Pseudoazurin is a small copper protein that shuttles electrons in bacteria, and the version studied here comes from Vibrio. What does its surface ask of a binder? We test that on a 67-residue minibinder, one edit or set of edits at a time, each made on the best design so far.

Target, pseudoazurin: MKKYLLLVSLLLQSTSLIAQEHKIKMLDFGKDGGMVFEPGFIAAEPGDKITFIPTTSGHFVRSSLVPNGATEWLSTMDEEYSITVEKEGVYVYYCPPHLSMAMLGVIQVGKASGKIQVTEKMKSFNRRQIMNKQRIWSYLEQVEWTEK
Starting binder: DRRRIIRILEILKERLQRIERRIQRELYRAQEEGEDSDEIRILARRLFIVKAMKHYVQEELERLESQ

The predicted pose of the binder on its target:
């Protein structure tokens, strides 16, 4: 009896490695202030689905940074937009009409490396943000880096 | 009366949406054309105010329509 319960438990654990869906709201007002993606940072795994919800109007999604080999993102205004993330690393995205207001977010997919290179690229991107200039850094701090 | 207030708020909401769209276009253009940070900051503040006003009008409409 206990043998079968352990075997079933192990089988259930292996079948629970199902891809997750992460929902991110596009908001005029959220916990992090005005013009936000909420949550602003998420950790995902390869194969997970990211769905952007146009909770308030006037927003869409464009990638600023994707890992090597990953497809860049671009949605249309007010689209409920879904992507599957396959490549490990750091994704940075934003709402183009609200770039200067730092309407942006960060997704870590699996292991993230190249902290120095990502940080340098995001310094350049951060020059485009006139308001809330600290926001991107507060999200990047949440990344768990594999230094190699 | 309540119906008249609702109509006034609906008109205000429409006007705020028109102002919002105009400011949004100006901000997007300024971002793309690399305008100075002072102009972008002014436009962003105006946009935030208009969006906040529109939000409050919408909440009041929902309150009145749920009675």
């Amino acid at each position: 009896m206990k043998k079968y319960l352990l075997l079933v438990s192990l089988l259930l654990q292996s079948t629970s490695l199902i891809a997750q869906e992460h929902k991110i709201k596009m908001l005029d007002f959220g916990k992090d202030g005005g013009m936000v993606f909420e949550p602003g940072f998420i950790a995902a795994e390869p194969g997970d689905k990211i769905t952007f919800i146009p909770t308030t109007s006037g927003h869409f999604v464009r990638s600023s940074l994707v890992p090597n080999g990953a497809t860049e993102w671009l949605s249309t205004m007010d689209e409920e937009y879904s992507i599957t993330v396959e490549k490990e690393g750091v994704y940075v995205y934003y709402c183009p009409p609200h770039l200067s207001m730092a309407m942006l977010g960060v997704i870590q997919v699996g292991k993230a490396s190249g902290k120095i290179q990502v940080t340098e690229k995001m310094k350049s991107f951060n020059r485009r943000q006139i308001m809330n200039k600290q926001r991107i850094w507060s999200y990047l701090e949440q990344v768990e880096w594999t230094e190699k | 009366d309540r119906r008249r207030i609702i109509r006034i708020l609906e008109i205000l909401k429409e006007r705020l949406q028109r102002i919002e769209r105009r400011i949004q276009r100006e901000l997007y253009r300024a971002q793309e054309e690399g305008e100075d940070s002072d102009e972008i900051r002014i436009l962003a503040r105006r946009l935030f105010i208009v969006k906040a006003m529109k939000h409050y009008v919408q909440e009041e409409l929902e309150r009145l329509e749920s009675q």

Where does the binder sit? Mostly on the target's loops. One patch holds D28, F29, G34 and M35; another holds T56 to F60; a third runs from P96 to M101, with M77 nearby. R128, I130 and M131, near the chain's far end, complete the site. It is largely greasy, with a few polar groups and one prominent negative charge, D28.

The binder meets it with two helices. Helix 1 brings Q24, Y28 and Q31 to the P96–S100 loop. Helix 2 lays I40 and R41 by I130, A44 and L47 by M101, F48 by F29, G34 and M101, and K51 by D28, where opposite charges pair.

Every structure and every binding outcome here is computed, not measured at the bench.

## Trial 1: Y28F

Does the Y28F variant retain less affinity for the target than the best design so far? No, it is predicted to retain about the same, so the best design stays as it was. Y28, on the binder's helix 1, lies against the target's P96 and P97, and F28 does too. The edit removes a hydroxyl but keeps the aromatic ring, which is probably the part that matters against two prolines.

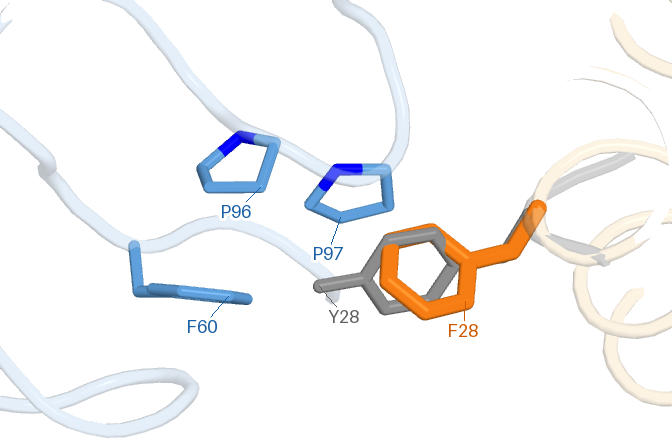
Y28F, with the old side chain in gray, the new one in orange and the target's F60, P96 and P97 in blue. In every panel, a dashed line is a polar contact in that particular model; some don't hold up in repeat predictions, and the text doesn't count them.

## Trial 2: I11G + L43I

How does the I11G + L43I variant bind the target compared with the best design so far? It is predicted to bind more tightly, and both edits are carried forward. Yet neither position, I11 on helix 1 or L43 on helix 2, has a steady contact with the target, before or after. The contacts therefore don't explain the gain, and nothing here separates one edit from the other.

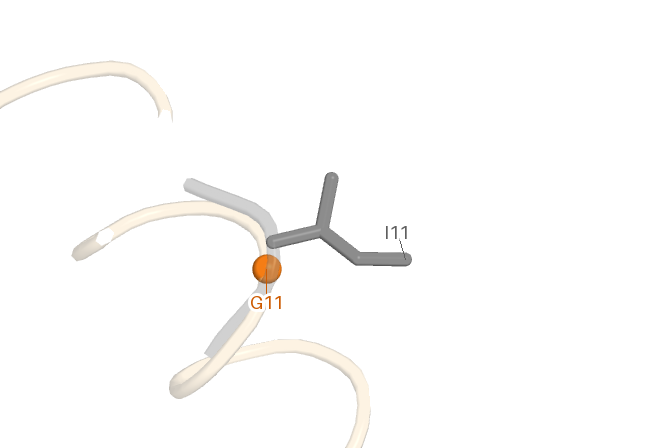
I11G on the binder's helix 1, with no target residue close enough to be drawn.

## Trial 3: I40L + R45T

Is binding to the target diminished in the I40L + R45T variant? No, it is predicted to be essentially undiminished, and the best design stays as it was. On helix 2, I40 rests on the target's I130, and L40 does the same. R45 only grazes the target's M131, and T45 does no more. Leucine and isoleucine are similar in size and greasiness, which may be why the exchange costs so little.

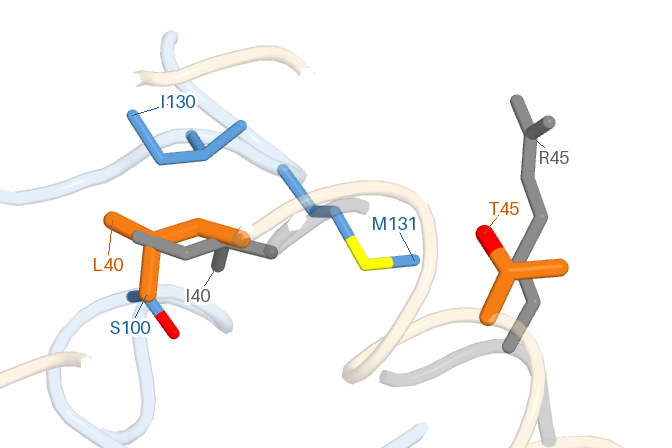
I40L and R45T, near the target's S100, I130 and M131.

## Trial 4: Q24I + Q31R + F48Y

Could Q24I + Q31R + F48Y weaken the interaction with the target? Yes, the prediction is a large loss, and none of the three is kept. Beforehand, Q24 hydrogen-bonds to the target's H98 and the backbone of P97, Q31 to S100 and the backbones of P96 and S100, while F48 covers F29 and G34. The model cannot place the variant reliably, so its new contacts are unknown. One plausible factor is that isoleucine cannot replace glutamine's side-chain hydrogen bonds, but the three edits cannot be told apart.

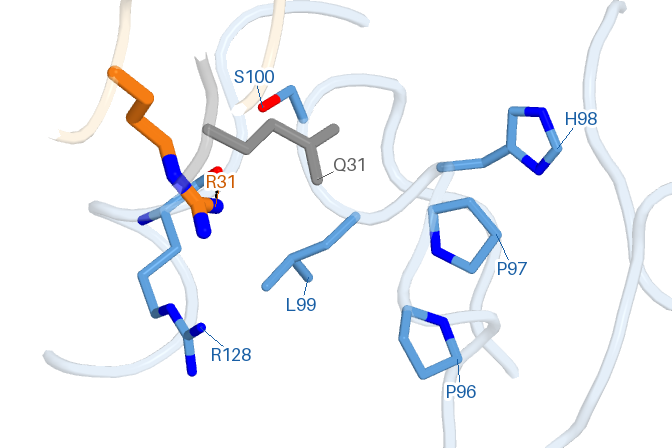
Q31R, near the target's P96, P97, H98, L99, S100 and R128.

## Trial 5: Q24Y

How is binding affected by Q24Y? Negatively, and by a large margin in the prediction, so Q24 stays. The glutamine's hydrogen bonds to the target's H98 and P97 backbone disappear, and Y24 leans on M77 and P97 instead. The binder's E32 gains a salt bridge with the target's R128, while A52 loses its touch on F29. Tyrosine is much bulkier than glutamine, and it may simply be too large for this spot.

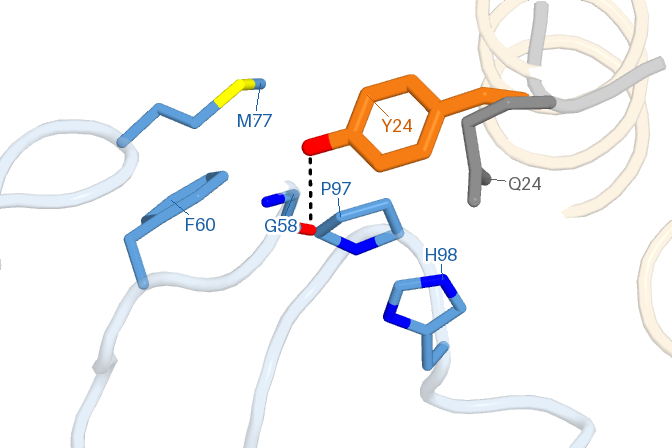
Q24Y, near the target's G58, F60, M77, P97 and H98.

## Trial 6: L27V + K51Y

Would L27V + K51Y be considered an affinity-maturing change? No, it is predicted to erode affinity severely, and the best design is unchanged. L27, on helix 1, covers the target's M101. K51, on helix 2, pairs its positive charge with D28 and lies along F29 and M35. The variant's pose is too uncertain to show what replaces these contacts. Tyrosine carries no positive charge to offer D28, which may contribute, though the valine could share the blame.

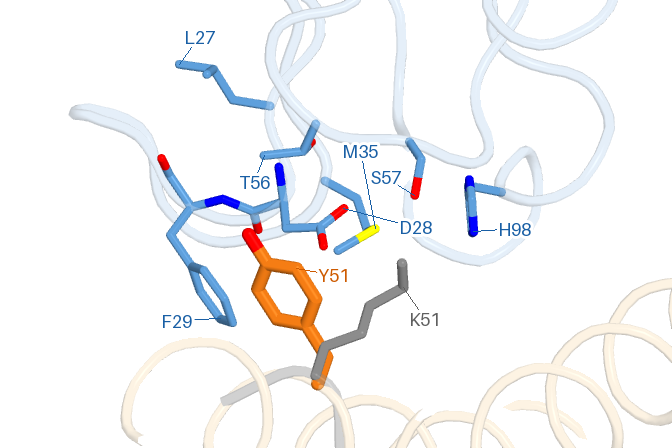
K51Y, laid onto the earlier design's pose, near the target's D28, F29, M35, T56 and S57.

## Trial 7: Y28L + I40N

Does the Y28L + I40N variant retain less affinity for the target than the best design so far? Yes, it is predicted to retain less, and neither edit is kept. L28 still meets the target's P97 but loses P96, and N40 has only a marginal contact with I130, where I40 sat firmly. A44 moves from the target's M101 to M131, which F48 now reaches as well. Putting a polar asparagine beside greasy I130 is a likely handicap, but the loss of the aromatic ring at 28 cannot be excluded.

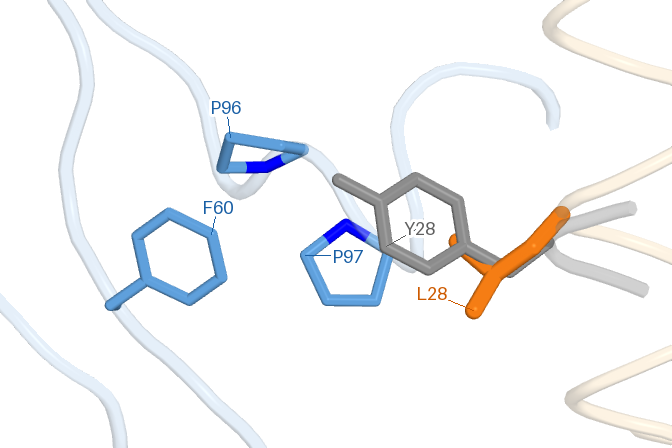
Y28L, near the target's F60, P96 and P97.

## Trial 8: I40A + A52G

How does the I40A + A52G variant bind the target compared with the best design so far? It is predicted to bind far more weakly, and the best design stands. Both positions are on helix 2: I40 against the target's I130, A52 against F29. No trustworthy pose emerges for the variant, so the new contacts can't be read. Both edits trim greasy surface, a reasonable suspect, but this trial does not say which one matters.

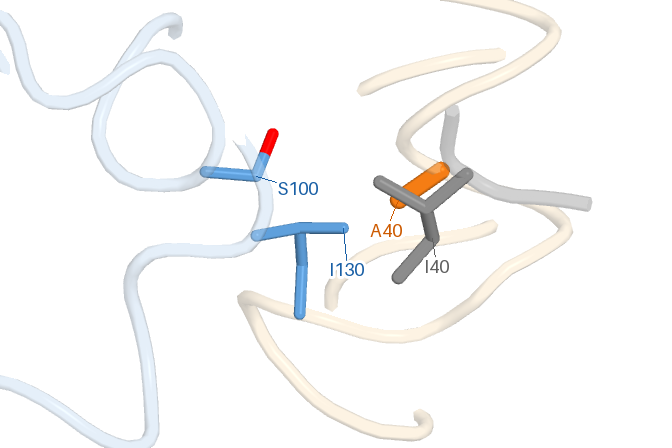
I40A, laid onto the earlier design's pose, near the target's S100 and I130.

## Trial 9: Y28F + Q31E + S37A

Is binding to the target diminished in the Y28F + Q31E + S37A variant? Yes, greatly diminished by prediction, and all three edits are dropped. F28 loses its steady hold on the target's P96 and P97. E31 keeps its hydrogen bonds to S100 but loses the one to the backbone of P96. A37 still touches I130, as S37 did. Y28F cost almost nothing alone in trial 1, so suspicion falls on Q31E, S37A or the combination; the negative charge that glutamate brings may be unwelcome here.

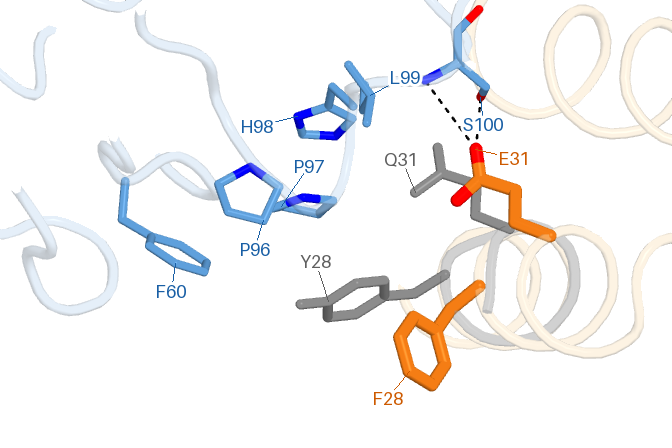
Q31E and Y28F, near the target's F60, P96, P97, H98, L99 and S100.

## Trial 10: L27M

Could L27M weaken the interaction with the target? Unlikely; it is predicted to stay about the same, and L27 remains in the best design. Either side chain lies against the target's M101. Around it, Q24 trades its hydrogen bond to the backbone of P97 for one to the backbone of G58, and its contact with H98 for one with P97. Q31 adds a hydrogen bond to the backbone of L99. Both leucine and methionine are greasy and of similar size, a fair reason for the small effect.

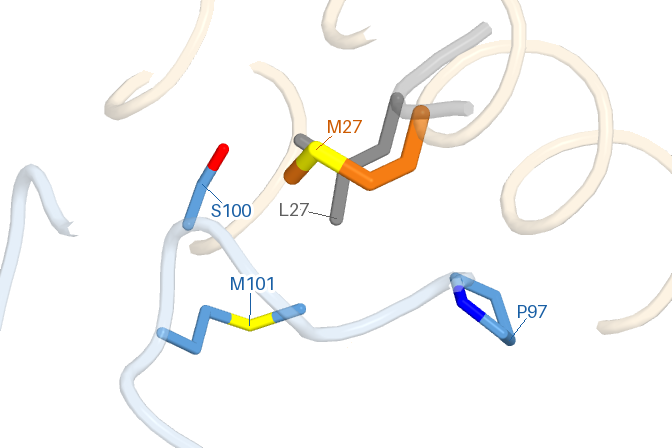
L27M, near the target's P97, S100 and M101.

## Trial 11: Q24K + R41K + A44E

How is binding affected by Q24K + R41K + A44E? Negatively, with a large predicted loss, and the best design is kept. Q24 had served the target's H98 and P97, R41 had lain along I130, and A44 had fitted against M101. The variant settles into no dependable pose. Swapping a small alanine for a charged glutamate beside greasy M101 looks costly, yet the other two edits may be just as responsible.

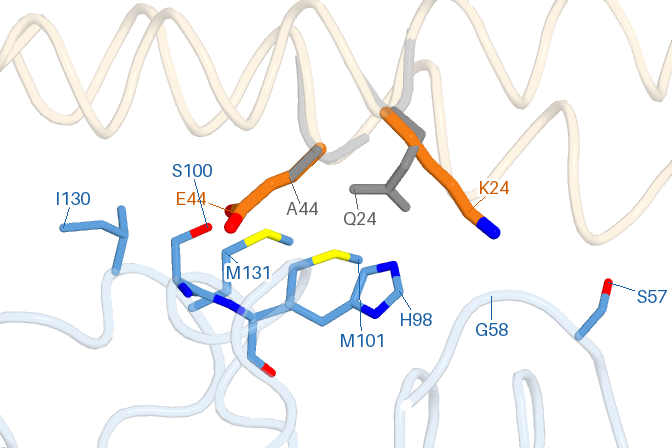
Q24K and A44E, laid onto the earlier design's pose, near the target's G58, H98, S100, M101 and I130.

## Trial 12: F48L

Would F48L be considered an affinity-maturing change? Yes, it is predicted to mature affinity, and L48 is carried forward. On helix 2, F48 touched the target's F29 and G34; L48 touches F29, M35 and M101. Further along the helix, the binder's H55 now hydrogen-bonds to the target's D28 and also contacts T56. The smaller leucine may let the helix settle closer, bringing H55 into play.

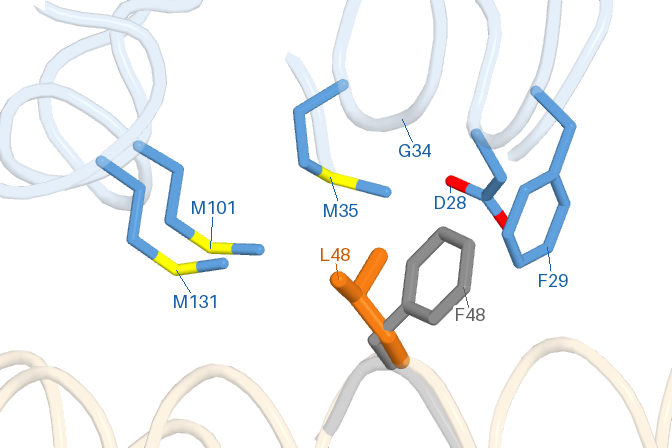
F48L, near the target's D28, F29, G34, M35, M101 and M131.

## Trial 13: Q24K

Does the Q24K variant retain less affinity for the target than the best design so far? Yes, far less by prediction, and Q24 stays. K24 gives up the contacts with the target's H98 and P97 and merely brushes G58. At the other end of the interface, H55 lets go of D28 and F29. Lysine's charge has no acidic partner among its contacts, a likely part of the problem. This one edit is enough for a large loss.

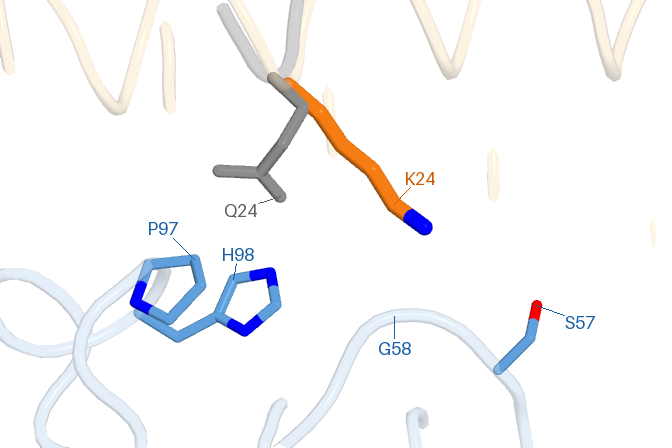
Q24K, near the target's S57, G58, P97 and H98.

## Trial 14: I40F + A44V + L48I

How does the I40F + A44V + L48I variant bind the target compared with the best design so far? It is predicted to bind far more weakly, so nothing changes in the best design. On paper helix 2 gains: F40 reaches the target's S100, I130 and M131, and V44 touches M101 and M131. I48, though, loses M35. On helix 1, Q24 no longer covers H98, and Q31 loses its hydrogen bond to the backbone of P96. The extra bulk at 40 and 44 may crowd the fit, though the three edits remain entangled.

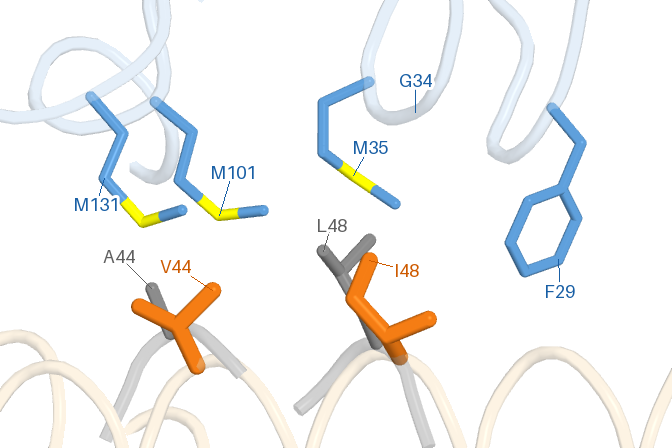
L48I and A44V, near the target's F29, G34, M35, M101 and M131.

## Trial 15: A52G

Is binding to the target diminished in the A52G variant? No, it is predicted to be about undiminished, and A52 stays in place. Alanine rests on the target's F29; glycine, with no side chain to speak of, hardly reaches it. The methyl group lost is small, which may be why so little changes. Look back at trial 8: its large loss now seems more likely to involve I40A, although that trial was run before F48L.

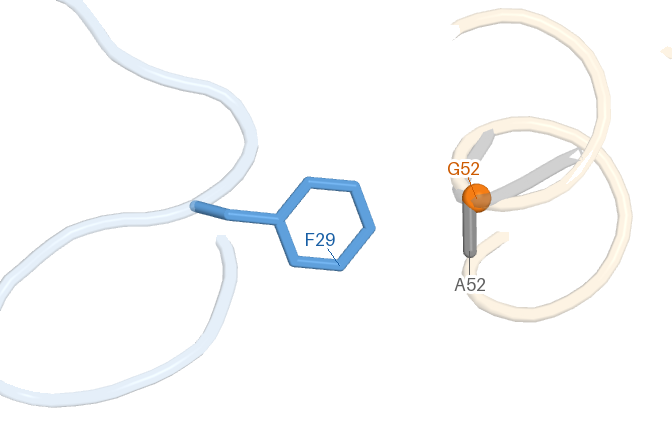
A52G, near the target's F29.

## Trial 16: Q24T

Could Q24T weaken the interaction with the target? Unlikely; it is predicted to stay about the same, and Q24 remains. T24 forms neither of glutamine's hydrogen bonds, to the target's H98 or the backbone of P97, but it does rest against P97. So those bonds are not indispensable. Threonine is small and uncharged, which may be what this position tolerates.

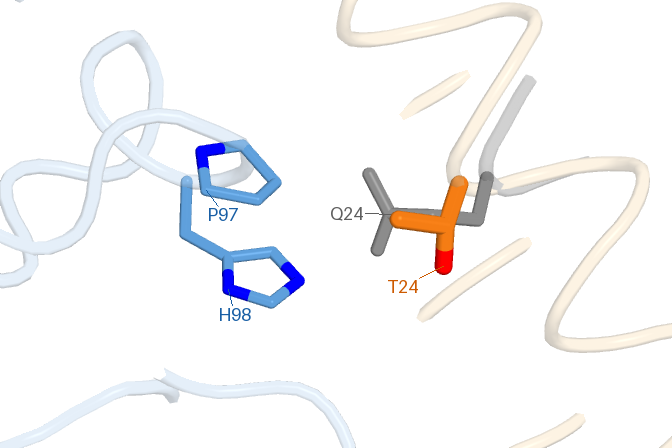
Q24T, near the target's P97 and H98.

## Trial 17: Q24N + Y28F + I40K

How is binding affected by Q24N + Y28F + I40K? Negatively, by prediction, and the best design keeps all three original residues. N24 holds its hydrogen bond to the target's H98, and F28 lies on both P96 and P97. K40 still touches I130, S37 no longer does, and K51 gains a hydrogen bond to the backbone of S57. A charged lysine against greasy I130 is the likeliest burden, but I40K is not tested alone.

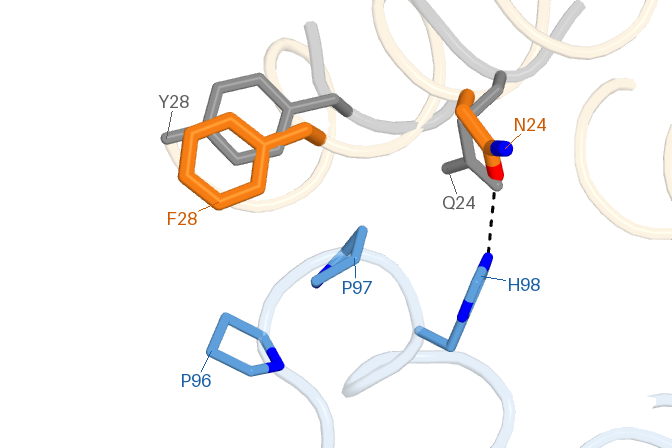
Q24N and Y28F, near the target's P96, P97 and H98.

## Trial 18: Y28F

Would Y28F, now made on the design carrying L48, be considered an affinity-maturing change? No, affinity is predicted to stay about flat, and Y28 is retained. Tyrosine and phenylalanine both lie against the target's P97. As in trial 1, keeping the ring seems to be enough, and the hydroxyl adds little.

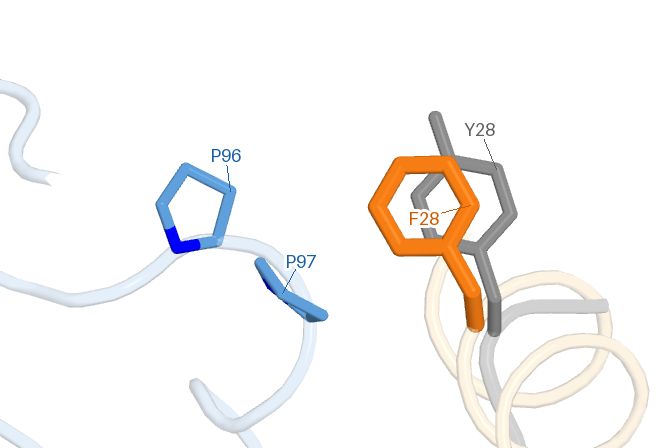
Y28F, near the target's P96 and P97.

## Trial 19: Q24N + E35R + Y56A

Does the Q24N + E35R + Y56A variant retain less affinity for the target than the best design so far? No, it is predicted to hold more, and all three edits are carried forward. N24 keeps the hydrogen bond to the target's H98 but not the one to P97's backbone. Positions 35, in the loop, and 56, on helix 2, have no steady target contact before or after. Elsewhere, K54 forms a salt bridge with D28 and a hydrogen bond to S57, K51 hydrogen-bonds to the backbone of S57, and I40 loses I130. The new charge pairing at D28 may help, but which edit brings it about is unresolved.

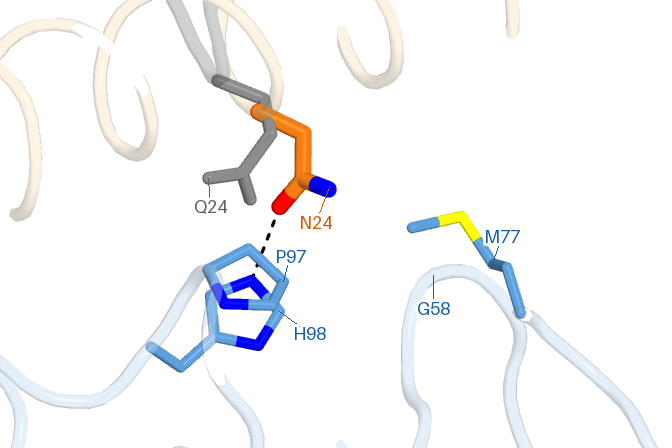
Q24N, near the target's G58, M77, P97 and H98.

## What this target wants

The last variant is the overall best, predicted to bind far better than the starting design. It carries I11G, Q24N, E35R, L43I, F48L and Y56A.

Final binder: DRRRIIRILEGLKERLQRIERRINRELYRAQEEGRDSDEIRIIARRLLIVKAMKHAVQEELERLESQ

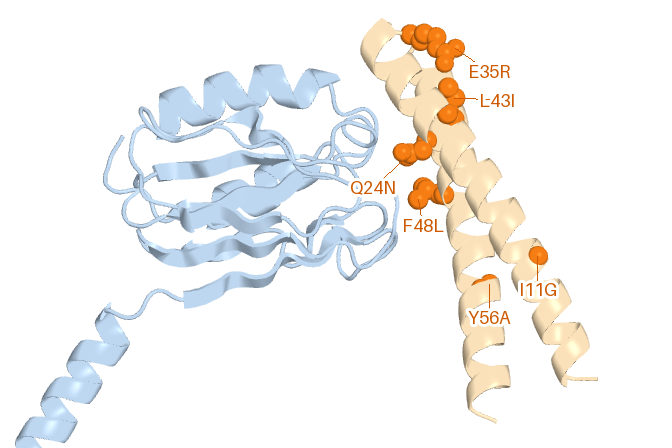
The whole final complex, with the target in pale blue, the binder in pale orange and the side chains that differ from the start as orange spheres.

So what do the predictions favor? By the P96–S100 loop, a small, uncharged polar residue at 24: threonine holds level and asparagine appears in the best design, while tyrosine and lysine each cost dearly alone. An aromatic ring at 28 suits the prolines, with or without its hydroxyl. Glutamine at 31 is worth keeping, since arginine and glutamate appear only in heavily losing combinations.

Against M101, position 27 accepts leucine or methionine, and alanine at 44 is the safe choice; valine and glutamate there were tried only in losing company. At 48, leucine beats phenylalanine. Near I130, isoleucine or leucine at 40 looks sound, while alanine, asparagine, lysine and phenylalanine all appear in losing sets. Still, the best design loses I40's contact with I130, so that touch is not essential.

Around D28, positive and hydrogen-bonding side chains look right: K51, K54 and H55 all gather there. The binder's E20 places a like charge nearby, a possible weak point no trial tests. At 52, alanine and glycine come out alike.

What should be avoided? Bulk or an unpaired charge at 24, and, more tentatively, polar or charged groups against the greasy patches. And remember the edits at 11, 43, 35 and 56: they belong to improved combinations without touching the target, so contacts alone do not tell the whole story.